# Fitting an antibody to a charged and nonpolar surface on a YheU family protein

A surface that mixes exposed hydrocarbon with charged groups poses a chemical problem. Covering the hydrocarbon releases water favorably, but covering a charge is costly unless a polar partner replaces that water. The target here, a bacterial YheU family protein, presents such a surface to an antibody Fv.

Target sequence: MSEIDARLIEVPFEQLTPEALQGVLEEYCTRGGYESEISLESRIAEIRRRLAAGQARLVFDPEEGLVNVVERRV

Starting design: VH: EVQLVQSGAEVKKPGESLRISCKGSGYTSVLDMIEWVRQMPGKGLEWMGDIIIEFSYITYSPSFQGHVTISADKSISTAYLQWSSLKASDTAMYYCARRVVRGDRIKQYWGQGTLVTVSS VL: DIVMTQTPLSLPVTPGEPASISCKSSQSLLDPKRGINRLTWYLQKPGQSPQLLIYWASRRASGVPDRFSGSGSGTDFTLKISRVEAEDVGVYYCQNRPTWHRTFGQGTKLEIK

The predicted pose of the binder on its target:
């Protein structure tokens, strides 16, 4: 039985400074020590494109201090 | 080094307005959230609310909603706590705190506190 | 809102002996999707601001000695100090950090007797 839902806040990525957005995306892409043949820059560029296209959104969990990239549902 | 510096002690009368501040030094690479905590004389800690400074997203404790105003000025990394009309029951120490994610760990930093005394 | 109940409220301890503080919440703090309990422990030493000790019920904050440990799940949580030192004197608070509202326990004052 779940007694609690985590507080999740949609982050309007357009309102972030370029430095804040870059930092958020770098943390997301490197969380957990992932190793990949795709460069960090290319992964970030793809996420930026999906955000700009409205295909993804940023969601902040203030209890954990984490921002996740989540598929946007229409 | 990360620091939170709060404005100085205040002595006020009931009915007066007041704004106290919490200035952070150094922005982190992640969204910055400032929390406000009240400690009445000889009592425990009470969470009042928080703000995500970058886009002014505010959450209040139900016990404090409508009684205080939380705001921020991101250009100077400062959060504010404000009363439009102070009561004697607002006499307390007020702390601000900041959560910072560094890698896979969470750190929390606290201001030194602002003592607010409201008496006739 | 979630009520946090700490016991004991006063804890006199002989230096070198263990100490244990209980925190009970009126609702589960388990986030089943993430498998974590959203419970935090703080210490406020005399005349100081509070400091973070434990988050997610059992994860020690940076710089916290390993004599401090947190355990529990759901509604029942415990902070243990394996061997109390003089610097551990102060008031210990638990806090839930659930969806929207956060509340503190009443505090447990640890003192050297």
């Amino acid at each position: 039985m779940s007694e609690i839902d985590a507080r999740l806040i949609e982050v309007p990525f357009e309102q972030l400074t370029p430095e804040a957005l870059q930092g958020v995306l770098e943390e997301y892409c490197t969380r957990g020590g992932y190793e990949s043949e795709i460069s960090l820059e290319s992964r970030i560029a793809e996420i930026r494109r999906r955000l700009a296209a409205g295909q993804a959104r940023l969601v902040f969990d203030p209890e954990e201090g984490l921002v996740n990239v989540v598929e946007r549902r229409v | 080094e990360v620091q939170l510096v709060q404005s100085g002690a205040e002595v006020k009368k009931p009915g007066e307005s007041l704004r106290i501040s919490c200035k952070g030094s150094g922005y982190t690479s992640v969204l910055d959230m400032i929390e406000w905590v009240r400690q009445m004389p000889g009592k425990g800690l009470e969470w009042m609310g928080d703000i995500i400074i970058e886009f002014s997203y505010i959450t209040y404790s139900p016990s404090f909603q409508g009684h205080v105003t939380i705001s921020a000025d991101k250009s100077i990394s400062t959060a504010y706590l404000q009363w439009s009309s102070l009561k004697a029951s607002d006499t307390a120490m007020y702390y601000c705190a900041r959560r910072v994610v560094r890698g896979d760990r969470i750190k929390q930093y606290w201001g030194q506190g602002t003592l607010v005394t409201v008496s006739s | 809102d979630i009520v946090m109940t700490q016991t004991p409220l006063s804890l006199p301890v002989t230096p070198g002996e263990p100490a244990s503080i209980s925190c009970k919440s009126s609702q589960s703090l388990l986030d089943p999707k993430r498998g974590i309990n959203r419970l935090t422990w703080y210490l406020q030493k005399p005349g100081q601001s509070p400091q973070l000790l434990i988050y997610w019920a059992s994860r020690r904050a940076s710089g916290v000695p390993d004599r401090f440990s947190g355990s529990g799940s759901g509604t029942d949580f415990t902070l243990k100090i394996s061997r109390v030192e003089a610097e551990d004197v102060g008031v210990y608070y638990c806090q839930n950090r659930p969806t929207w509202h956060r509340t503190f326990g009443q505090g447990t004052k640890l003192e050297i007797k």

All structures and binding outcomes here are computed predictions, not experimental measurements. H: and L: mark the antibody's heavy and light chains, each numbered sequentially, and residues without a prefix belong to the target.

In the starting model, heavy-chain side chains from CDR-H1 and CDR-H2 cover I9, V11, F60 and V67. Light-chain arginines meet the acidic D61, E63 and E64, while H:D50 forms a salt bridge with R7. Each mutant is made from the best design so far and compared with it.

## Mutant 1

The edits H:E54→S in CDR-H2 and L:L29→Y in CDR-L1 leave the calculation essentially unchanged. The glutamate only grazes Q15, L16 and A20, and serine just reaches Q15. Either residue at L:29 merely brushes I4, and L:P98 loses its contact with I4. Both positions appear peripheral, and the starting design stays.

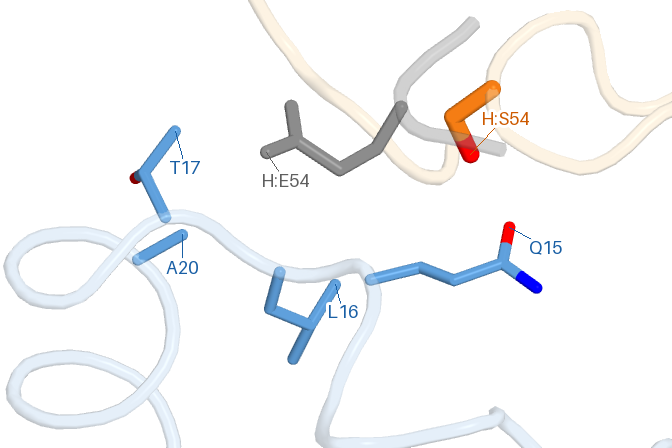
H:E54→S near Q15, L16, T17 and A20, with the old side chain gray, the new one orange and target residues blue. These views use one predicted model apiece and draw its polar contacts as dashes; a bond that most other predictions lack is treated as absent in the text.

## Mutant 2

Combining L:S28→G in CDR-L1 with L:R102→K in CDR-L3 is disfavored by the calculation. Originally, L:S28 skims I4, and L:R102 forms a salt bridge with E63 while lying near the like-charged R7. The mutant cannot be placed reliably on the target, so its contacts offer no explanation. Neither edit is kept.

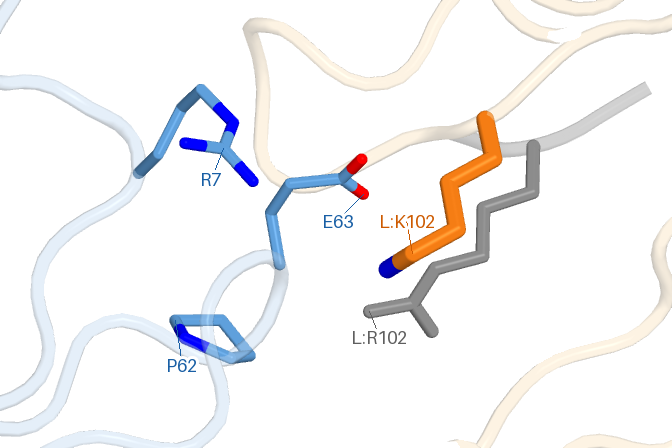
L:R102→K beside R7, P62 and E63.

## Mutant 3

The single edit L:R102→W is favored by the calculation. Tryptophan gives up the salt bridge with E63 and lies against R7 and P62. The likely benefit is twofold: repulsion between arginines disappears, and a broad ring covers the proline and the side of R7. This suggests that a salt bridge can be worth trading when its charge also has an unfriendly neighbor. The mutant becomes the best design so far.

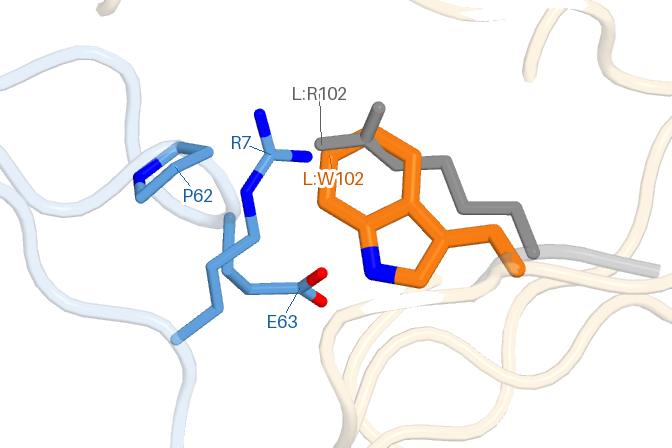
L:R102→W beside R7, P62 and E63.

## Mutant 4

Together, H:L31→I and H:D32→Y in CDR-H1 are favored. Isoleucine retains leucine's contacts with F60 and V67 but loses V11. Tyrosine lightly touches F60, whereas aspartate has no steady partner. Elsewhere, the H:V30 backbone gains a hydrogen bond to E27, and L:R38 gains contact with I4 and a salt bridge with E63.

Removing a negative charge near an acidic target may help, as may a resettled loop, but the edits cannot be credited separately. Both are carried forward.

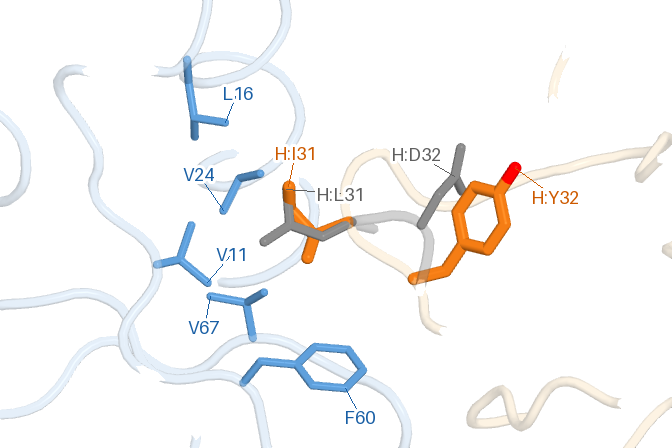
H:L31→I and H:D32→Y with V11, L16, V24, F60 and V67.

## Mutant 5

H:I31→E paired with L:R38→I in CDR-L1 is disfavored by the calculation. Glutamate keeps F60 but loses V67, and neighboring H:V30 shifts from A20, G23 and E27 toward L16 and V67. Isoleucine at L:38 rests against E63, giving up arginine's salt bridges with D61 and E63 and its contacts with I4 and A6.

One edit brings charge to a nonpolar patch, and the other withdraws a counterion from an acidic one. Either could explain the result, and both are dropped.

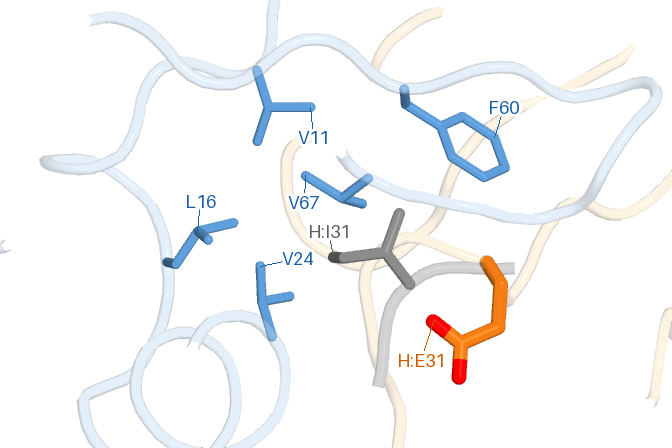
H:I31→E facing V11, L16, V24, F60 and V67.

## Mutant 6

With L:P32→E in CDR-L1 and L:W100→F in CDR-L3, the calculation shows no real preference. Glutamate keeps proline's contact with E3 but brings like charges together. Phenylalanine meets R7 as tryptophan does, and the H:V30 hydrogen bond to E27 is lost. Repulsion so near the target's N-terminus may cost little, and the larger ring seems dispensable. The best design so far is unchanged.

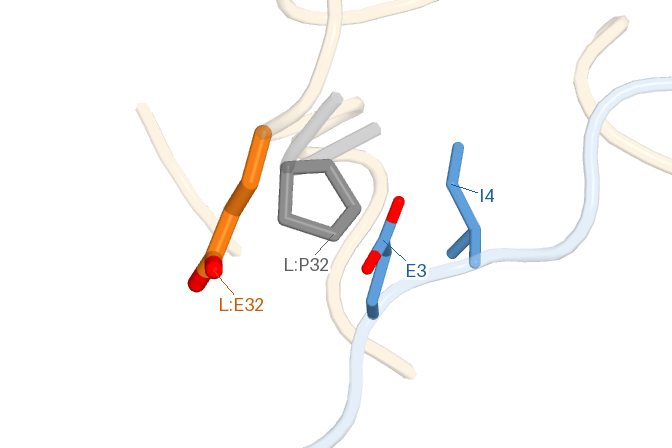
L:P32→E near E3 and I4.

## Mutant 7

H:S29→G in CDR-H1, with L:K33→R and L:T40→E in CDR-L1, is strongly disfavored. The faint contacts of H:S29 with E27 and L:T40 with E63 vanish. Arginine at L:33 only grazes E3, whereas lysine forms a salt bridge with D5. H:V30 also loses A20 and E27, and H:R99 loses a hydrogen bond to the E63 backbone.

Introducing an acid near E63 is a plausible liability, though the lost salt bridge or a looser CDR-H1 could contribute. All three edits are discarded.

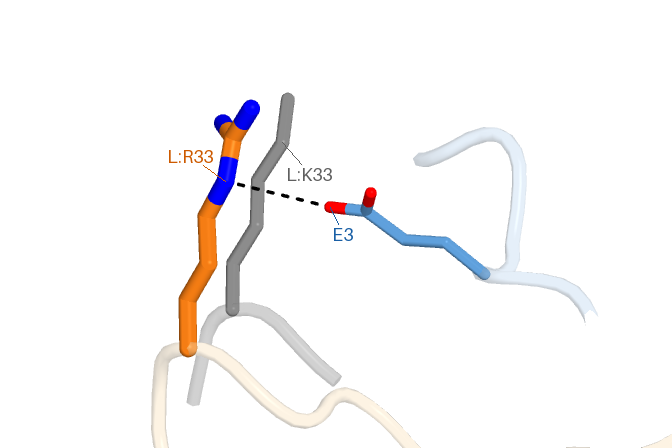
L:K33→R near E3, with the old binder laid onto the new pose.

## Mutant 8

When H:R99→T in CDR-H3 joins L:P98→L and L:W100→E in CDR-L3, the calculation favors the result. Threonine only skims E63, E64 and G65, surrendering arginine's salt bridge and hydrogen bond with E63. Leucine contacts A6 instead of I4 and preserves the backbone hydrogen bond with R7. Glutamate, like tryptophan, lies against R7. Elsewhere, H:T59 loses its packing with R7, L:R38 loses I4, and L:R97 loses a hydrogen bond to the P62 backbone.

These contacts do not readily explain the gain. An acid could suit R7 electrostatically, although no salt bridge appears. All three edits enter the best design so far.

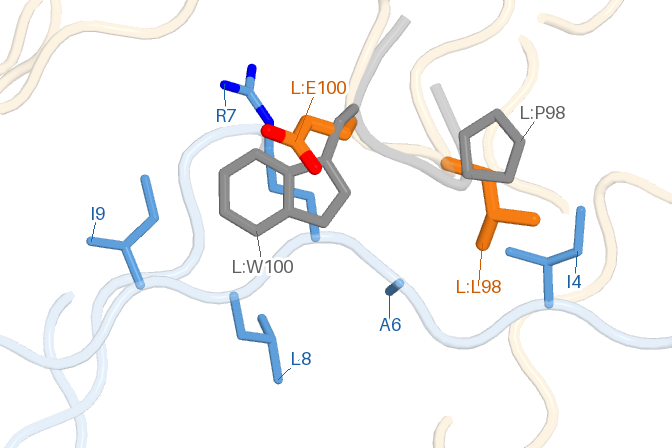
L:P98→L and L:W100→E beside I4, A6, R7, L8 and I9.

## Mutant 9

H:M33→V in CDR-H1 together with L:R38→Y is heavily disfavored. Valine still contacts F60 and P62, as methionine does. Tyrosine touches E63 but loses A6 and the salt bridges with D61 and E63. H:V30 also loses G23 and V24, and H:V101 loses L66.

Both isoleucine and tyrosine at L:38 accompany setbacks, suggesting that its positive charge matters, although neither is tested alone. The mutant is set aside.

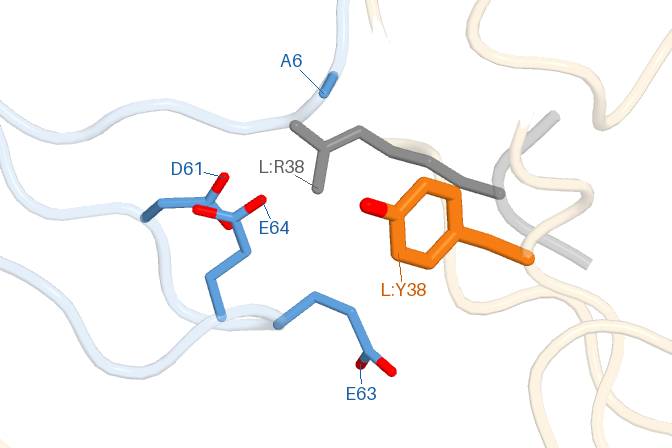
L:R38→Y beside A6, D61, E63 and E64.

## Mutant 10

The set H:T99→Y, L:D31→N in CDR-L1 and L:T99→N in CDR-L3 is disfavored by a wide margin. Tyrosine presses against E63, which threonine only skims. Asparagine at L:31 brushes D5 and A6, much as aspartate brushes A6. At L:99, firm contact with I4 gives way to glancing ones with I4, D5 and R7, while L:R38 loses A6.

A rigid ring might shield E63 from water without offering a countercharge, but weaker packing near the target's N-terminus is also a candidate. None of the edits is retained.

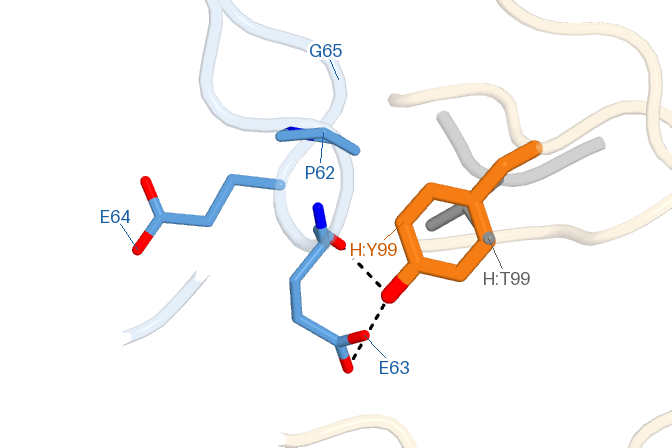
H:T99→Y beside P62, E63, E64 and G65.

## Mutant 11

H:I52→Q in CDR-H2, H:I106→S in CDR-H3 and L:E100→Y are collectively disfavored. Glutamine keeps F60 but loses I9, and serine loses isoleucine's contact with E64. Tyrosine reaches A6 as well as R7. H:F55 gains Q15 and L16, contact with L66 passes from H:V101 to H:V100, and H:V30 loses G23 and V24.

Replacing both isoleucines with polar residues probably sacrifices useful packing that the new contacts do not repay. The best design so far stands.

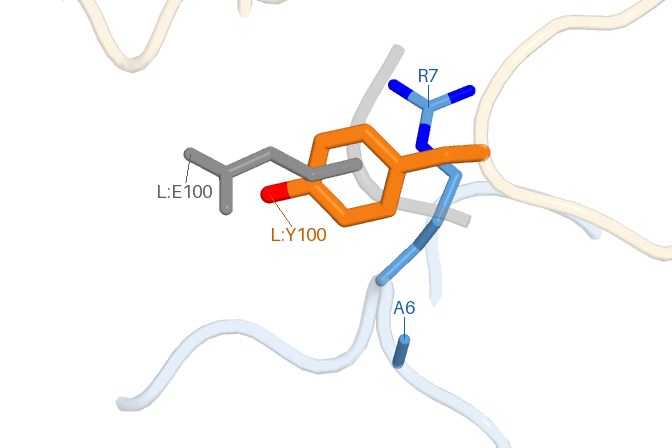
L:E100→Y beside A6 and R7.

## Mutant 12

Given L:W56→P in CDR-L2 and L:E100→T, the calculation strongly disfavors the mutant. Tryptophan hydrogen-bonds to E63 and lies against E64, whereas proline makes no steady contact. Threonine still meets R7. The antibody shifts on the target: H:I31 gains L16, H:R102 pairs with E27, H:V100 takes over L66 from H:V101, and H:V30 leaves G23 and V24.

Since L:100 contacts R7 with every side chain tried, losing the tryptophan seems the likelier cause. Its indole offers the acidic loop both a hydrogen-bond donor and a flat surface. Both edits are rejected.

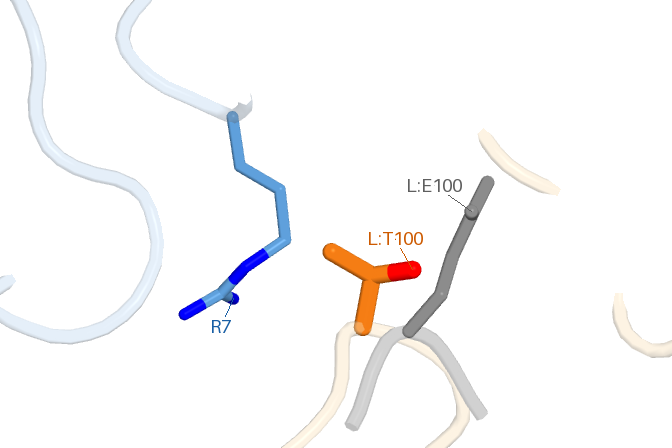
L:E100→T near R7, with the old binder laid onto the new pose.

## Mutant 13

H:V101→L, alone in CDR-H3, is neither favored nor disfavored. Leucine keeps valine's contacts with E64 and L66, and a hydrogen bond appears between its backbone and that of E64. An added contact need not bring a net gain, and valine stays.

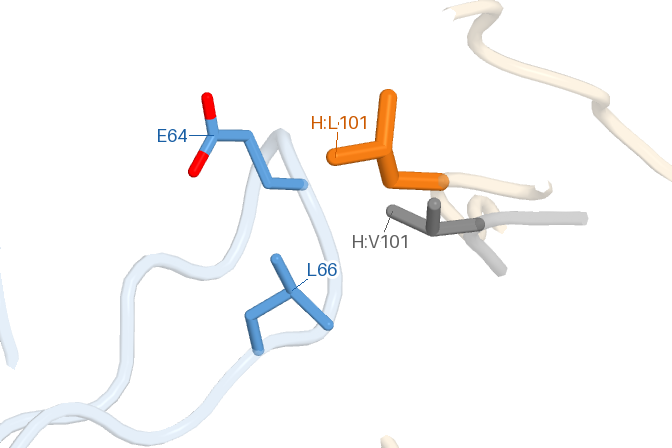
H:V101→L beside E64 and L66.

## Mutant 14

Making H:I31→S, H:I52→M and L:W102→E together is sharply disfavored. Beforehand, H:I31 covers V11, V24, F60 and V67, H:I52 covers I9 and F60, and L:W102 meets R7, P62 and E63. The mutant yields no dependable arrangement, so any explanation rests on those earlier contacts. Serine would leave nonpolar surface uncovered, and glutamate would replace a useful ring with a negative charge beside E63. Methionine's effect is unresolved, and no edit is kept.

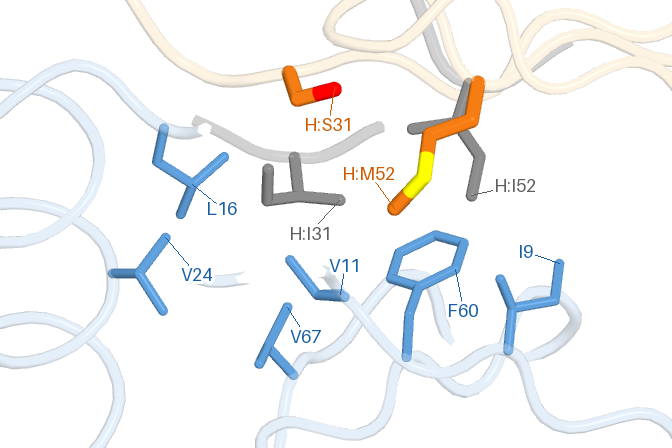
H:I31→S and H:I52→M near I9, V11, L16, V24, F60 and V67, with the mutant laid onto the earlier design's pose.

## Mutant 15

H:F55→L and H:Y57→Q in CDR-H2, accompanied by L:E100→W, are strongly disfavored. Leucine holds V11 but loses P12, and glutamine only brushes I9 and E10, whereas tyrosine rests firmly on I9. The restored tryptophan contacts R7 and I9. H:T59 regains packing with R7, while H:I31 loses V24.

Tryptophan at L:100 is compatible with earlier gains, so suspicion falls mainly on removing the CDR-H2 rings from the nonpolar stretch at I9, V11 and P12. The mutant is dropped.

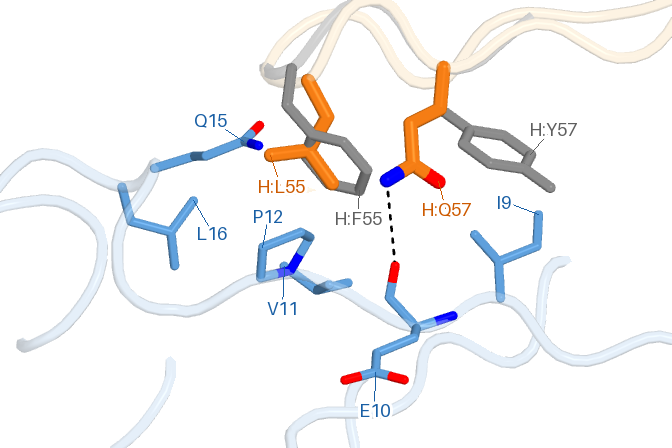
H:F55→L and H:Y57→Q beside I9, E10, V11, P12, Q15 and L16.

## Mutant 16

H:T59→A in CDR-H2 plus L:R34→L in CDR-L1 is disfavored by the calculation. Alanine cannot reproduce threonine's hydrogen bond to R7, although H:Y57 now supplies one. Leucine finds no steady partner in place of arginine's salt bridges with D61 and E64. That uncompensated loss is the more likely cost, and the best design so far keeps both original residues.

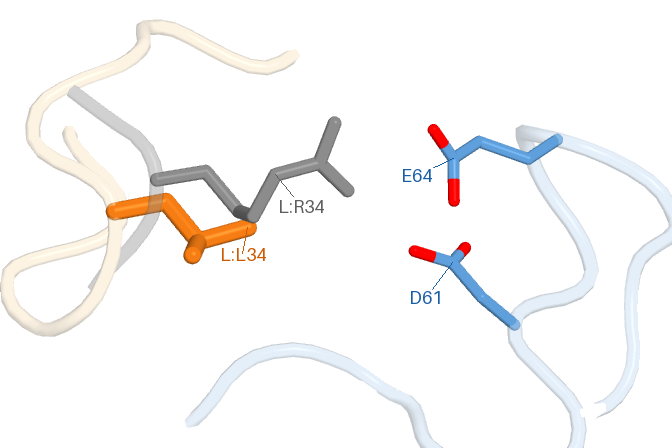
L:R34→L near D61 and E64.

## Mutant 17

For H:V101→I, the calculation is indifferent. Like leucine, isoleucine retains E64 and L66 and shows a backbone hydrogen bond with E64. This position appears to accept any of these branched aliphatic residues about equally, so valine remains.

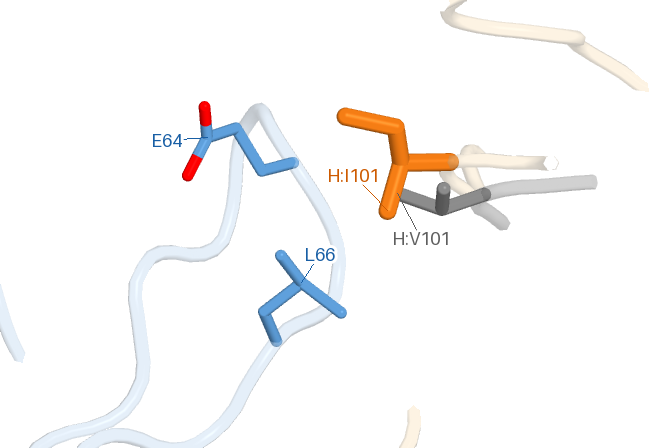
H:V101→I beside E64 and L66.

## Mutant 18

H:V100→G in CDR-H3 with L:D31→I is favored by the calculation. Valine grazes E64, and glycine lies loosely along E63, E64 and G65. Isoleucine makes firm contact with A6, which aspartate only brushes. H:M33 gains R7, and the salt bridges rearrange: L:R34 releases D61, while L:R38 exchanges E63 for E64 and leaves A6.

Isoleucine plausibly suits the methyl group of A6, and glycine may let CDR-H3 settle against the acidic loop. Their contributions are not separated, and both are kept.

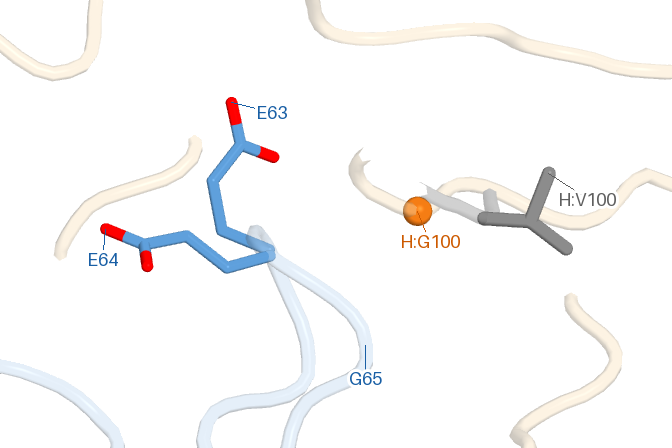
H:V100→G beside E63, E64 and G65.

## The resulting design

Mutant 18 is the best overall. The calculation favors it greatly over the start and models its interface with confidence. It carries H:L31→I, H:D32→Y, H:R99→T, H:V100→G, L:D31→I, L:P98→L, L:W100→E and L:R102→W.

Final design: VH: EVQLVQSGAEVKKPGESLRISCKGSGYTSVIYMIEWVRQMPGKGLEWMGDIIIEFSYITYSPSFQGHVTISADKSISTAYLQWSSLKASDTAMYYCARTGVRGDRIKQYWGQGTLVTVSS VL: DIVMTQTPLSLPVTPGEPASISCKSSQSLLIPKRGINRLTWYLQKPGQSPQLLIYWASRRASGVPDRFSGSGSGTDFTLKISRVEAEDVGVYYCQNRLTEHWTFGQGTKLEIK

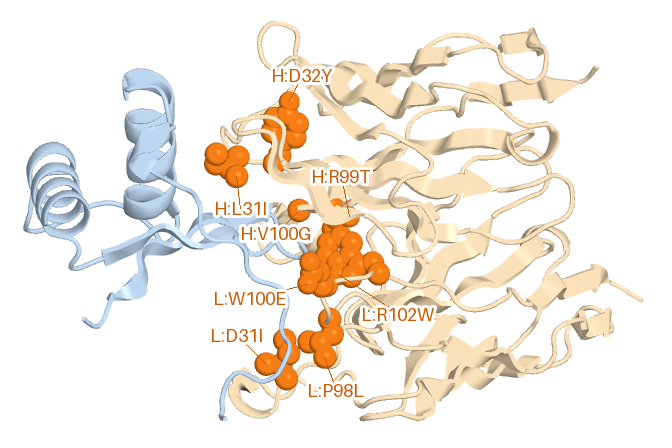
The whole final complex, with the target pale blue, the binder pale orange and side chains that differ from the start as orange spheres.

## What this target wants

On the nonpolar face, the predictions favor aliphatic side chains at H:30, H:31, H:33 and H:52, covering the helix at A20, G23 and V24 along with I9, F60 and V67. Aromatic rings at H:55 and H:57 extend this cover over V11, P12 and I9.

At the acidic D61, E63 and E64, they favor arginines at L:34 and L:38 and tryptophan at L:56. L:R97 pairs with E63, and H:V101 and H:I106 rest against E64. Small residues at H:99 and H:100 accompany predicted gains.

Around R7, the favored design keeps H:D50 and H:T59 as polar partners and sets nonpolar L:I31 and L:L98 against A6. Tryptophan at L:102, contacting both R7 and P62, is the only gain traced to a single edit.

The predictions argue against polar replacements on the nonpolar face, stripping the acidic loop of its light-chain partners, and a charge at L:102, which sits between oppositely charged neighbors. Most of these cautions come from combined edits, so they describe patterns more securely than individual substitutions.